Mutations in a minibinder against a Thermoproteota RNA polymerase

The surface covered by the binder consists of two helical stretches, the loops beside them and the C-terminal tail of a DNA-directed RNA polymerase from Thermoproteota, of which the chain used here may be just one domain. It mixes aromatic and aliphatic side chains with charged ones. The 94-residue binder meets it with its second and third helices. All structures and binding effects described here are computed, and none is measured.

Target sequence: MPNMKQYTERDYIDEKLLMAVDKAAEILAEHISEWSDTIDAYWLLRRHEDEVGIPVTYDIVEQAVEKVRKTLESTDHSVSQVKV

Starting binder sequence: SIREEFEKKFKEFREFAKRNLERLKKAKNAEEGYEIYQELVRAGRRVLVDIEYRFEDAEDEELKKLQEELFEELMKIWRKEKGEYQKEIAKLKQ

In silico complex, binder last:
Amino acid sequence: MPNMKQYTERDYIDEKLLMAVDKAAEILAEHISEWSDTIDAYWLLRRHEDEVGIPVTYDIVEQAVEKVRKTLESTDHSVSQVKV
Amino acid sequence: SIREEFEKKFKEFREFAKRNLERLKKAKNAEEGYEIYQELVRAGRRVLVDIEYRFEDAEDEELKKLQEELFEELMKIWRKEKGEYQKEIAKLKQ
Repeated sequence: MPNMKQYTERDYIDEKLLMAVDKAAEILAEHISEWSDTIDAYWLLRRHEDEVGIPVTYDIVEQAVEKVRKTLESTDHSVSQVKV
Repeated sequence: SIREEFEKKFKEFREFAKRNLERLKKAKNAEEGYEIYQELVRAGRRVLVDIEYRFEDAEDEELKKLQEELFEELMKIWRKEKGEYQKEIAKLKQ
């Protein structure tokens, strides 16, 4: 039998979480004018839960918001004044 | 009951929001105002996460429905309290 690390249910869940954070960040960026904090972002993302692919949790929301902030800071000075 | 538990948490959040709003009205500048607003966000987060945890393993449709009702009630409270904060922050930017 090979000694390779077995792909587990936790590994599958972690991959789905990563994909969900990425999709959530895309949704937040597409709707950038509709939210100004993580609580607003949470409600927005719950309305798009089918696109996120897993139940929206606050942890997903925080990670997605941070991802949007990093993207905005790296690409445009003027957008960096959008506070969250 | 679960509903009574969260109605108490909602009341406590509203009371905190009102006390914290008075601090915002005394803020010296928009930066201080933003920091005070972030305290409201952190308090709202605690209630939201409490709902998540309380229903984490719920598979019963009645419990799932109750969770959604609690989220909707929190959303209404959040919208109202945030609106008051936004008015005060706008004054700081004048």

Every mutation is in the binder. Each mutant is made from, and compared with, the reference, meaning the best design up to that point.

The first mutant, p.Arg45Lys/p.Phe71Leu, alters both contacting helices. On helix 2, Arg45 lies against target Tyr58 and forms a salt bridge with target Glu62; on helix 3, Phe71 rests on target Tyr42 and Arg46. The predicted affinity class is improved. Lys45 keeps both interactions, while Leu71 only grazes target Tyr42, Trp43 and Arg46. The smaller leucine may let the helix settle more easily, but the contacts offer no clear explanation. Both mutations are carried into the new reference.

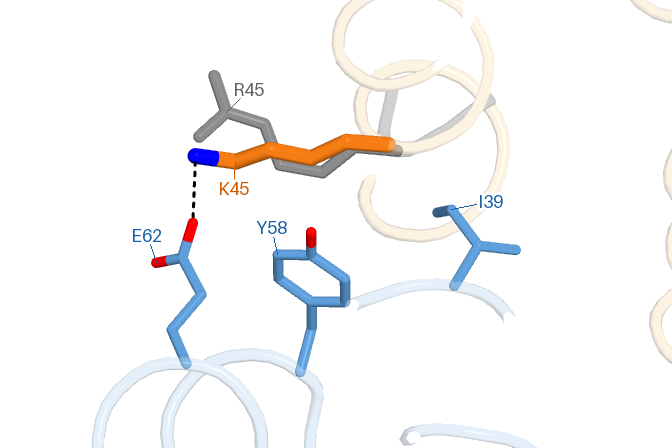
The p.Arg45Lys site with target Ile39, Tyr58 and Glu62, showing the old side chain in gray, the new one in orange and target residues in blue. Only one of the repeated predictions is pictured each time, with dashes for its possible hydrogen bonds; a bond that most other predictions lack is treated as absent in the text.

In p.Glu68Gln/p.Lys82Leu, helix 3 gives up two charges. Glu68 pairs with target Arg46, and Lys82 hydrogen-bonds to target Ser36 and forms salt bridges with Asp37 and Asp40. The pair is annotated as strongly affinity-reducing in the prediction. Gln68 still hydrogen-bonds to Arg46, but Leu82 merely brushes target Ile39. The binder shifts, its Tyr37 leaves target Asp37, and its Met75 gains contact with target Ile39 and Tyr42. Leaving two target carboxylates without their lysine is a likely cost, although neither mutation is tested alone.

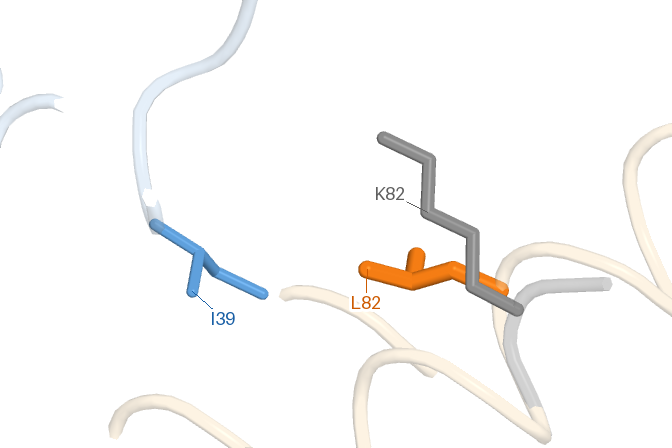
The p.Lys82Leu site with target Ile39, the old binder superposed on the new pose.

The mutant p.Lys45Tyr/p.Glu68Val replaces the lysine that contacts target Tyr58 and Glu62 and the glutamate that pairs with target Arg46. With these in place, the binder is predicted to bind much worse. No reliable bound arrangement emerges, so new contacts cannot be assigned. Neither replacement can form a salt bridge, and losing two together may be the cause.

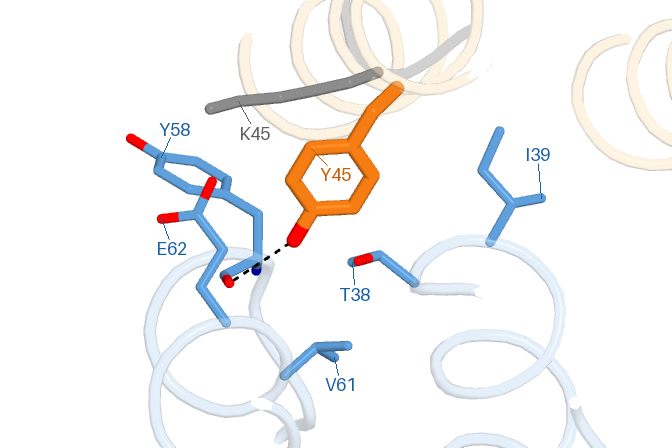
The p.Lys45Tyr site with target Thr38, Ile39, Tyr58, Val61 and Glu62.

In p.Glu68Asn/p.Lys93Arg, the partner of target Arg46 changes along with Lys93, which lies at the end of helix 3 without a stable target contact. Computed binding remains comparable. Asn68 hydrogen-bonds to Arg46, and Arg93 just reaches target Val84. The charge at binder position 68 thus seems dispensable, which points to positions 82 and 45 as the likelier sources of the two preceding losses.

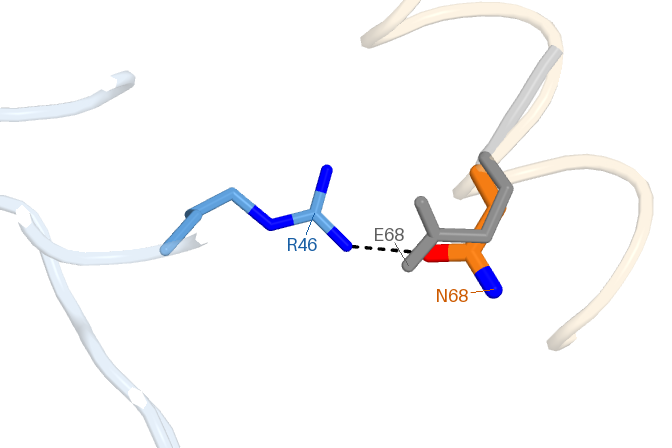
The p.Glu68Asn site with target Arg46.

The mutant p.Tyr37Trp/p.Lys93Arg combines the same terminal substitution with a larger ring on helix 2, where Tyr37 both touches and hydrogen-bonds to target Asp37. The model expects binding to hold. Trp37 keeps the packing without the hydrogen bond, and Arg93 makes no lasting contact. Nearby, binder Leu48 gains target Ile39, while binder Trp78 loses its hydrogen bond to target Asp40. The tyrosine hydroxyl appears to matter little.

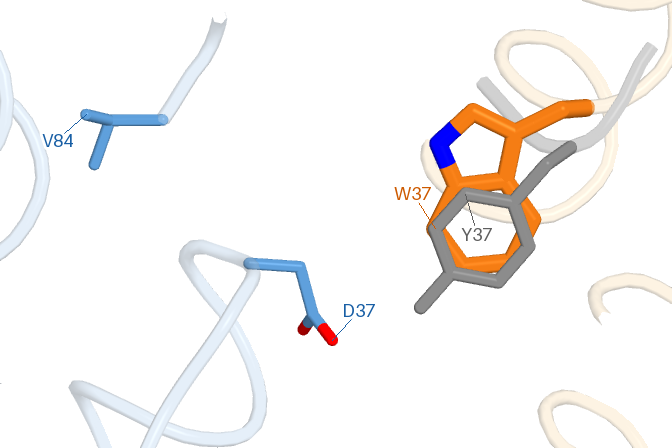
The p.Tyr37Trp site with target Asp37 and Val84.

The mutation p.Leu48Ile moves a side-chain branch at a helix 2 position where leucine sits against target Tyr42 and Tyr58. Its predicted affinity class is improved. Ile48 retains both tyrosines and also reaches target Ile39 and Trp43, while binder Leu71 now packs against target Arg46. Since size and hydrophobicity hardly change, the gain probably comes from a closer fit to this largely aromatic cluster. Ile48 joins Lys45 and Leu71 in the reference.

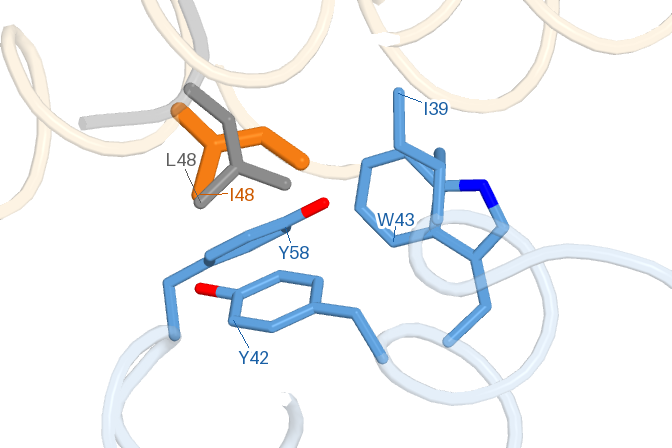
The p.Leu48Ile site with target Ile39, Tyr42, Trp43 and Tyr58.

In p.Gln38Ser, a helix 2 residue that skims the target's terminal Val84 is shortened. The computed annotation is affinity-neutral. Ser38 makes similarly faint contact. Binder Tyr34, Tyr37 and Val41 gain packing against the target's tail, and binder Leu71 loses target Arg46. Extra contact with a presumably mobile tail seems to bring little net benefit.

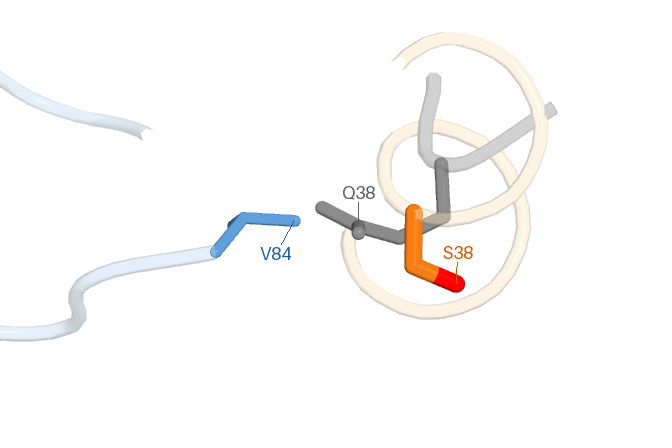
The p.Gln38Ser site with target Val84.

The mutation p.Arg79Glu reverses a charge on helix 3, where Arg79 lies near the likewise positive target Arg47. The binder plausibly binds the same, according to the prediction. Glu79 removes the like-charge pairing but finds no stable partner. Both the repulsion and any new attraction may be weak here, as is common for charges open to water.

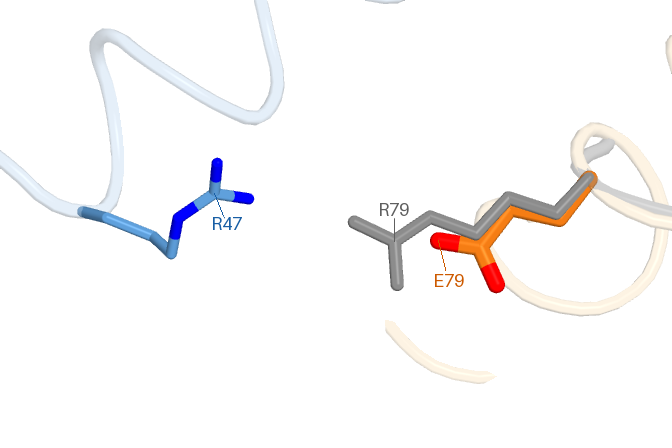
The p.Arg79Glu site with target Arg47.

The mutant p.Tyr37Ala/p.Lys93Pro removes the ring that contacts target Asp37 and a lysine that, in the present reference, lies near target Lys83. Predicted binding remains comparable. Neither new residue holds a target contact. Binder Val41 gains target Val84, and binder Trp78 trades target Trp43 for Asp37. With both tryptophan and alanine tolerated, binder position 37 appears to contribute little.

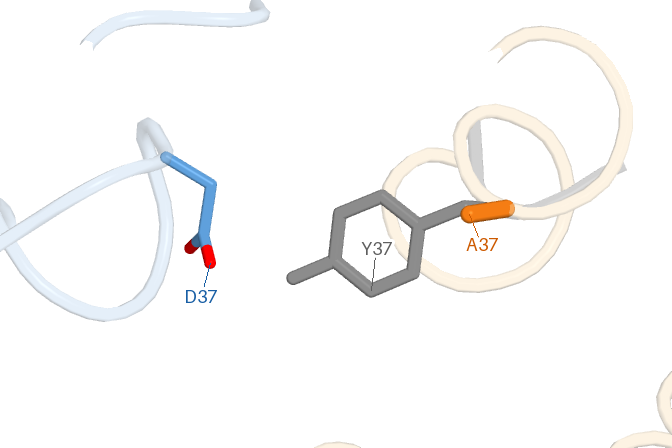
The p.Tyr37Ala site with target Asp37.

In p.Val41Ile/p.Lys45Leu, two residues one turn apart on helix 2 change. Val41 rests on target Ile39, and Lys45 contacts target Tyr58 and Glu62. The model expects binding to fall sharply. Ile41 now meets target Asp37 and Val84, and Leu45 meets target Thr38 and Ile39. The salt bridge is gone, and binder Ile48 loses target Trp43 and Tyr58. Either mutation could disturb this packing, though the result agrees with the Tyr45 mutant in suggesting a need for positive charge opposite Glu62.

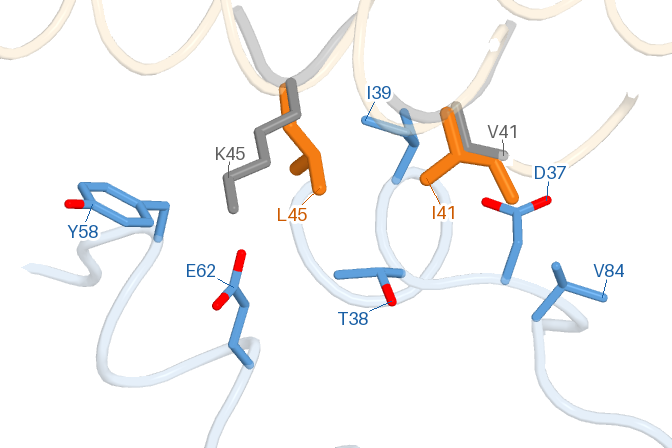
The p.Val41Ile/p.Lys45Leu sites with target Asp37, Thr38, Ile39, Tyr58, Glu62 and Val84.

The mutation p.Ile48Asn puts an amide in place of the side chain touching target Ile39, Tyr42, Trp43 and Tyr58. The predicted affinity class is severely compromised. Asn48 keeps only the two tyrosines. Binder Val41 also loses target Ile39, and binder Leu74 and Trp78 lose target Trp43. A polar group is probably costly to bury here, and the wider losses suggest that Ile48 helps seat both helices.

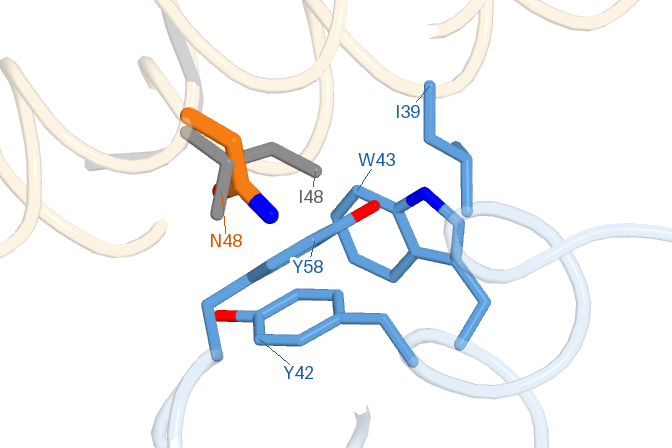
The p.Ile48Asn site with target Ile39, Tyr42, Trp43 and Tyr58.

In p.Tyr34Trp, the helix 2 tyrosine that hydrogen-bonds to the backbone of target Val84 is replaced. The predicted annotation is affinity-neutral. Trp34 has no persistent target contact, so this bond to the end of the target chain seems expendable.

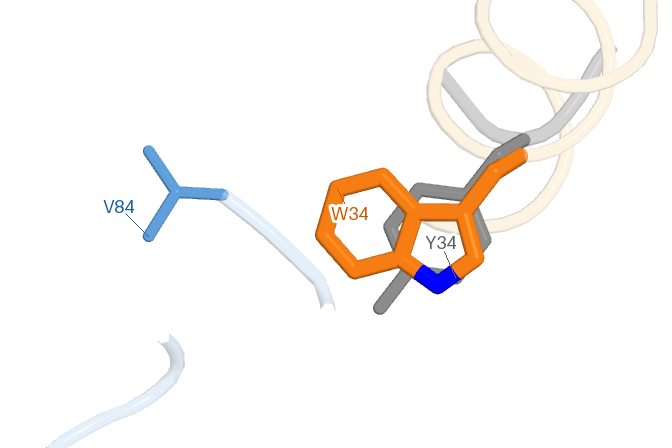
The p.Tyr34Trp site with target Val84.

The mutation p.Lys45Arg restores the starting residue where lysine contacts target Tyr58 and Glu62. With it in place, the binder is expected to bind about as well. Arg45 keeps the Tyr58 contact and salt bridge and adds packing on Glu62, while binder Leu71 loses target Arg46. Either long, positive side chain seems to serve. This suggests that Leu71 supplied the first mutant's gain, although the comparison now includes Ile48.

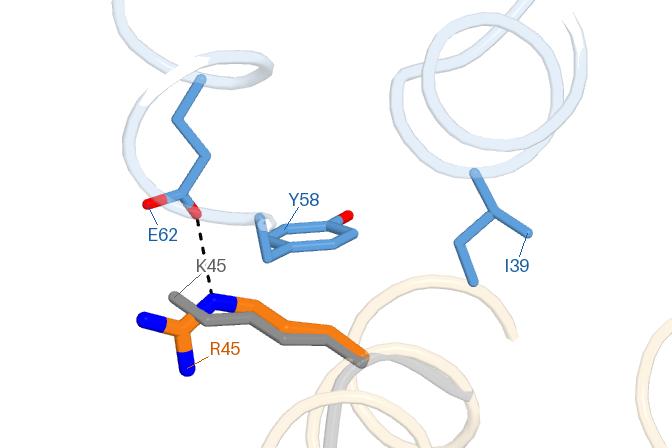
The p.Lys45Arg site with target Ile39, Tyr58 and Glu62.

The mutant p.Val49Gln/p.Glu68Tyr changes a helix 2 valine lying against target Tyr58 and the glutamate paired with target Arg46. Modelled binding remains comparable. Gln49 keeps Tyr58 and adds a hydrogen bond to target Asp59, whereas Tyr68 scarcely reaches Arg46. The new bond could offset the lost salt bridge, but the earlier Asn68 mutant also suggests that the bridge is worth little.

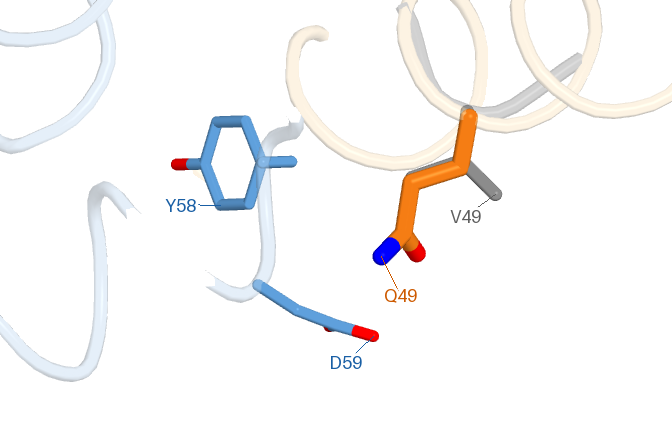
The p.Val49Gln site with target Tyr58 and Asp59.

In p.Ile48Thr/p.Glu68Arg, the isoleucine in the target's hydrophobic cluster becomes smaller and more polar, and the charge facing target Arg46 is reversed. The model expects binding to fall. Thr48 touches only target Tyr42 and Tyr58, and Arg68 has no stable contact. Binder Val41, Leu74 and Trp78 lose the same packing as with Asn48. That resemblance implicates threonine and suggests that branching alone is insufficient, though Arg68 may add a penalty.

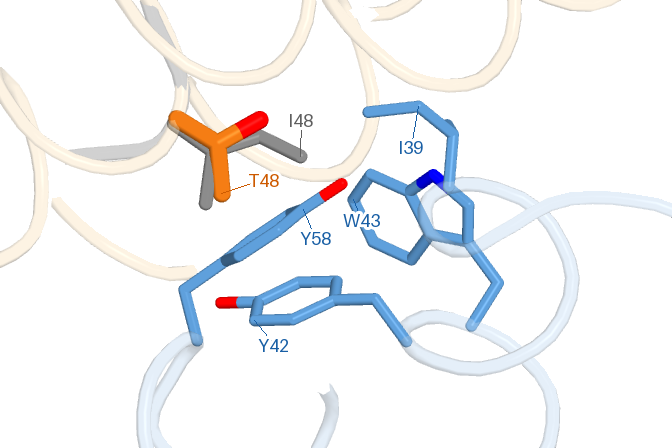
The p.Ile48Thr site with target Ile39, Tyr42, Trp43 and Tyr58.

The mutant p.Gln38Lys/p.Ile48Tyr changes the glutamine skimming target Val84 and places a ring at the position touching target Ile39, Tyr42, Trp43 and Tyr58. The computed affinity class is severely compromised. Lys38 packs against Val84. Tyr48 keeps both tyrosines and hydrogen-bonds to the Tyr58 backbone, but loses Ile39 and Trp43, as do the binder residues at 41, 74 and 78 that touched them. The ring is probably too bulky to let the helices close in, although an effect of Lys38 cannot be excluded.

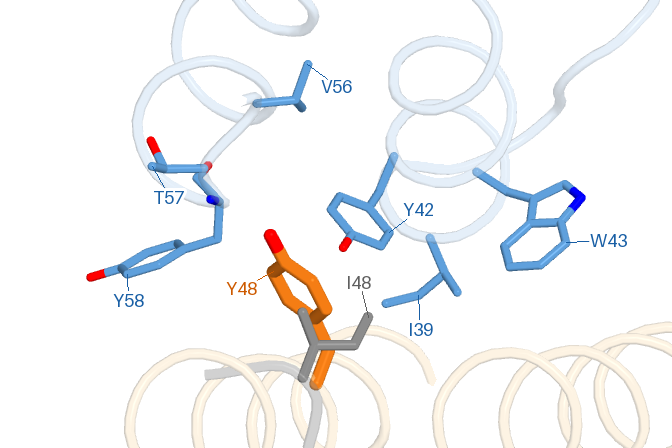
The p.Ile48Tyr site with target Ile39, Tyr42, Trp43, Val56, Thr57 and Tyr58.

The mutation p.Val41Lys introduces a long, charged side chain where valine rests on target Ile39. Its predicted annotation is affinity-reducing. Lys41 leaves Ile39 and hydrogen-bonds to the backbone of target Val84. Binder Tyr37 and Lys82 lose packing on target Asp37 and Asp40, respectively. A bond to the tail apparently does not replace a compact hydrophobic contact.

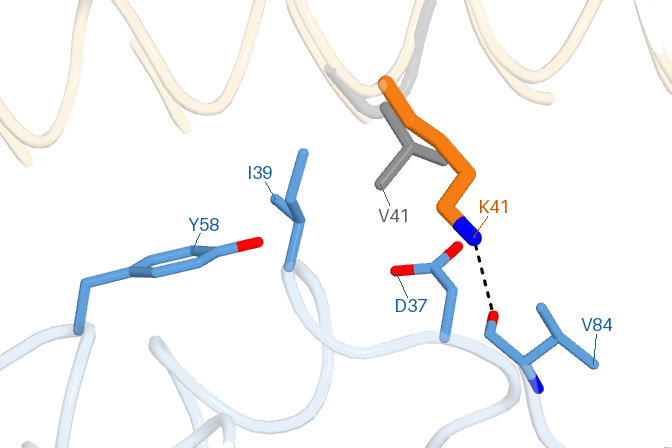
The p.Val41Lys site with target Asp37, Ile39, Tyr58 and Val84.

The best design overall is p.Arg45Lys/p.Leu48Ile/p.Phe71Leu. It is predicted to bind far better than the starting design, and its interface is modelled with confidence.

Final binder sequence: SIREEFEKKFKEFREFAKRNLERLKKAKNAEEGYEIYQELVRAGKRVIVDIEYRFEDAEDEELKKLQEELLEELMKIWRKEKGEYQKEIAKLKQ

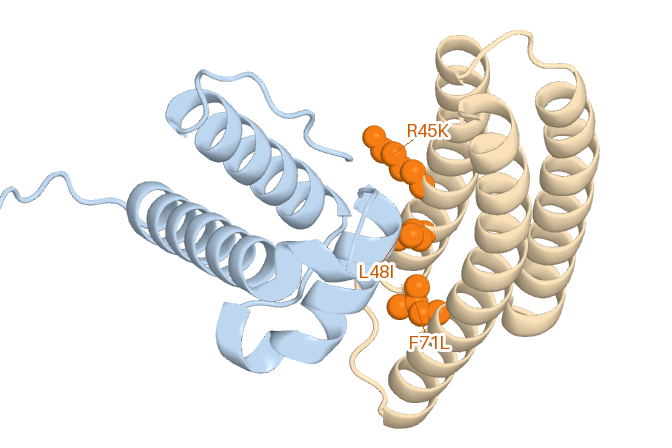
The final complex, with the target in pale blue, the binder in pale orange and side chains that differ from the start as orange spheres.

Against this target, the predictions favor close aliphatic packing on the cluster of Ile39, Tyr42, Trp43 and Tyr58. Binder position 48 does best with isoleucine, supported by valine at 41 and probably leucine at 71. Binder Leu74, Met75 and Trp78 cover target Trp43, and binder Glu52 hydrogen-bonds to the target Tyr58 backbone, although these four are not varied. Around this core, the predictions favor lysine or arginine at binder position 45, facing target Glu62, and lysine at 82, facing target Asp37 and Asp40. Both preferences rest on losses in double mutants.

Binder positions 34, 37, 38, 49, 68, 79 and 93 each accept some substitution with little predicted effect, and added contacts with the target's tail bring no evident gain. The changes to avoid, by these predictions, are polar or bulky aromatic side chains at binder position 48, a long charged residue at 41, and loss of the positive charge at 45 or 82.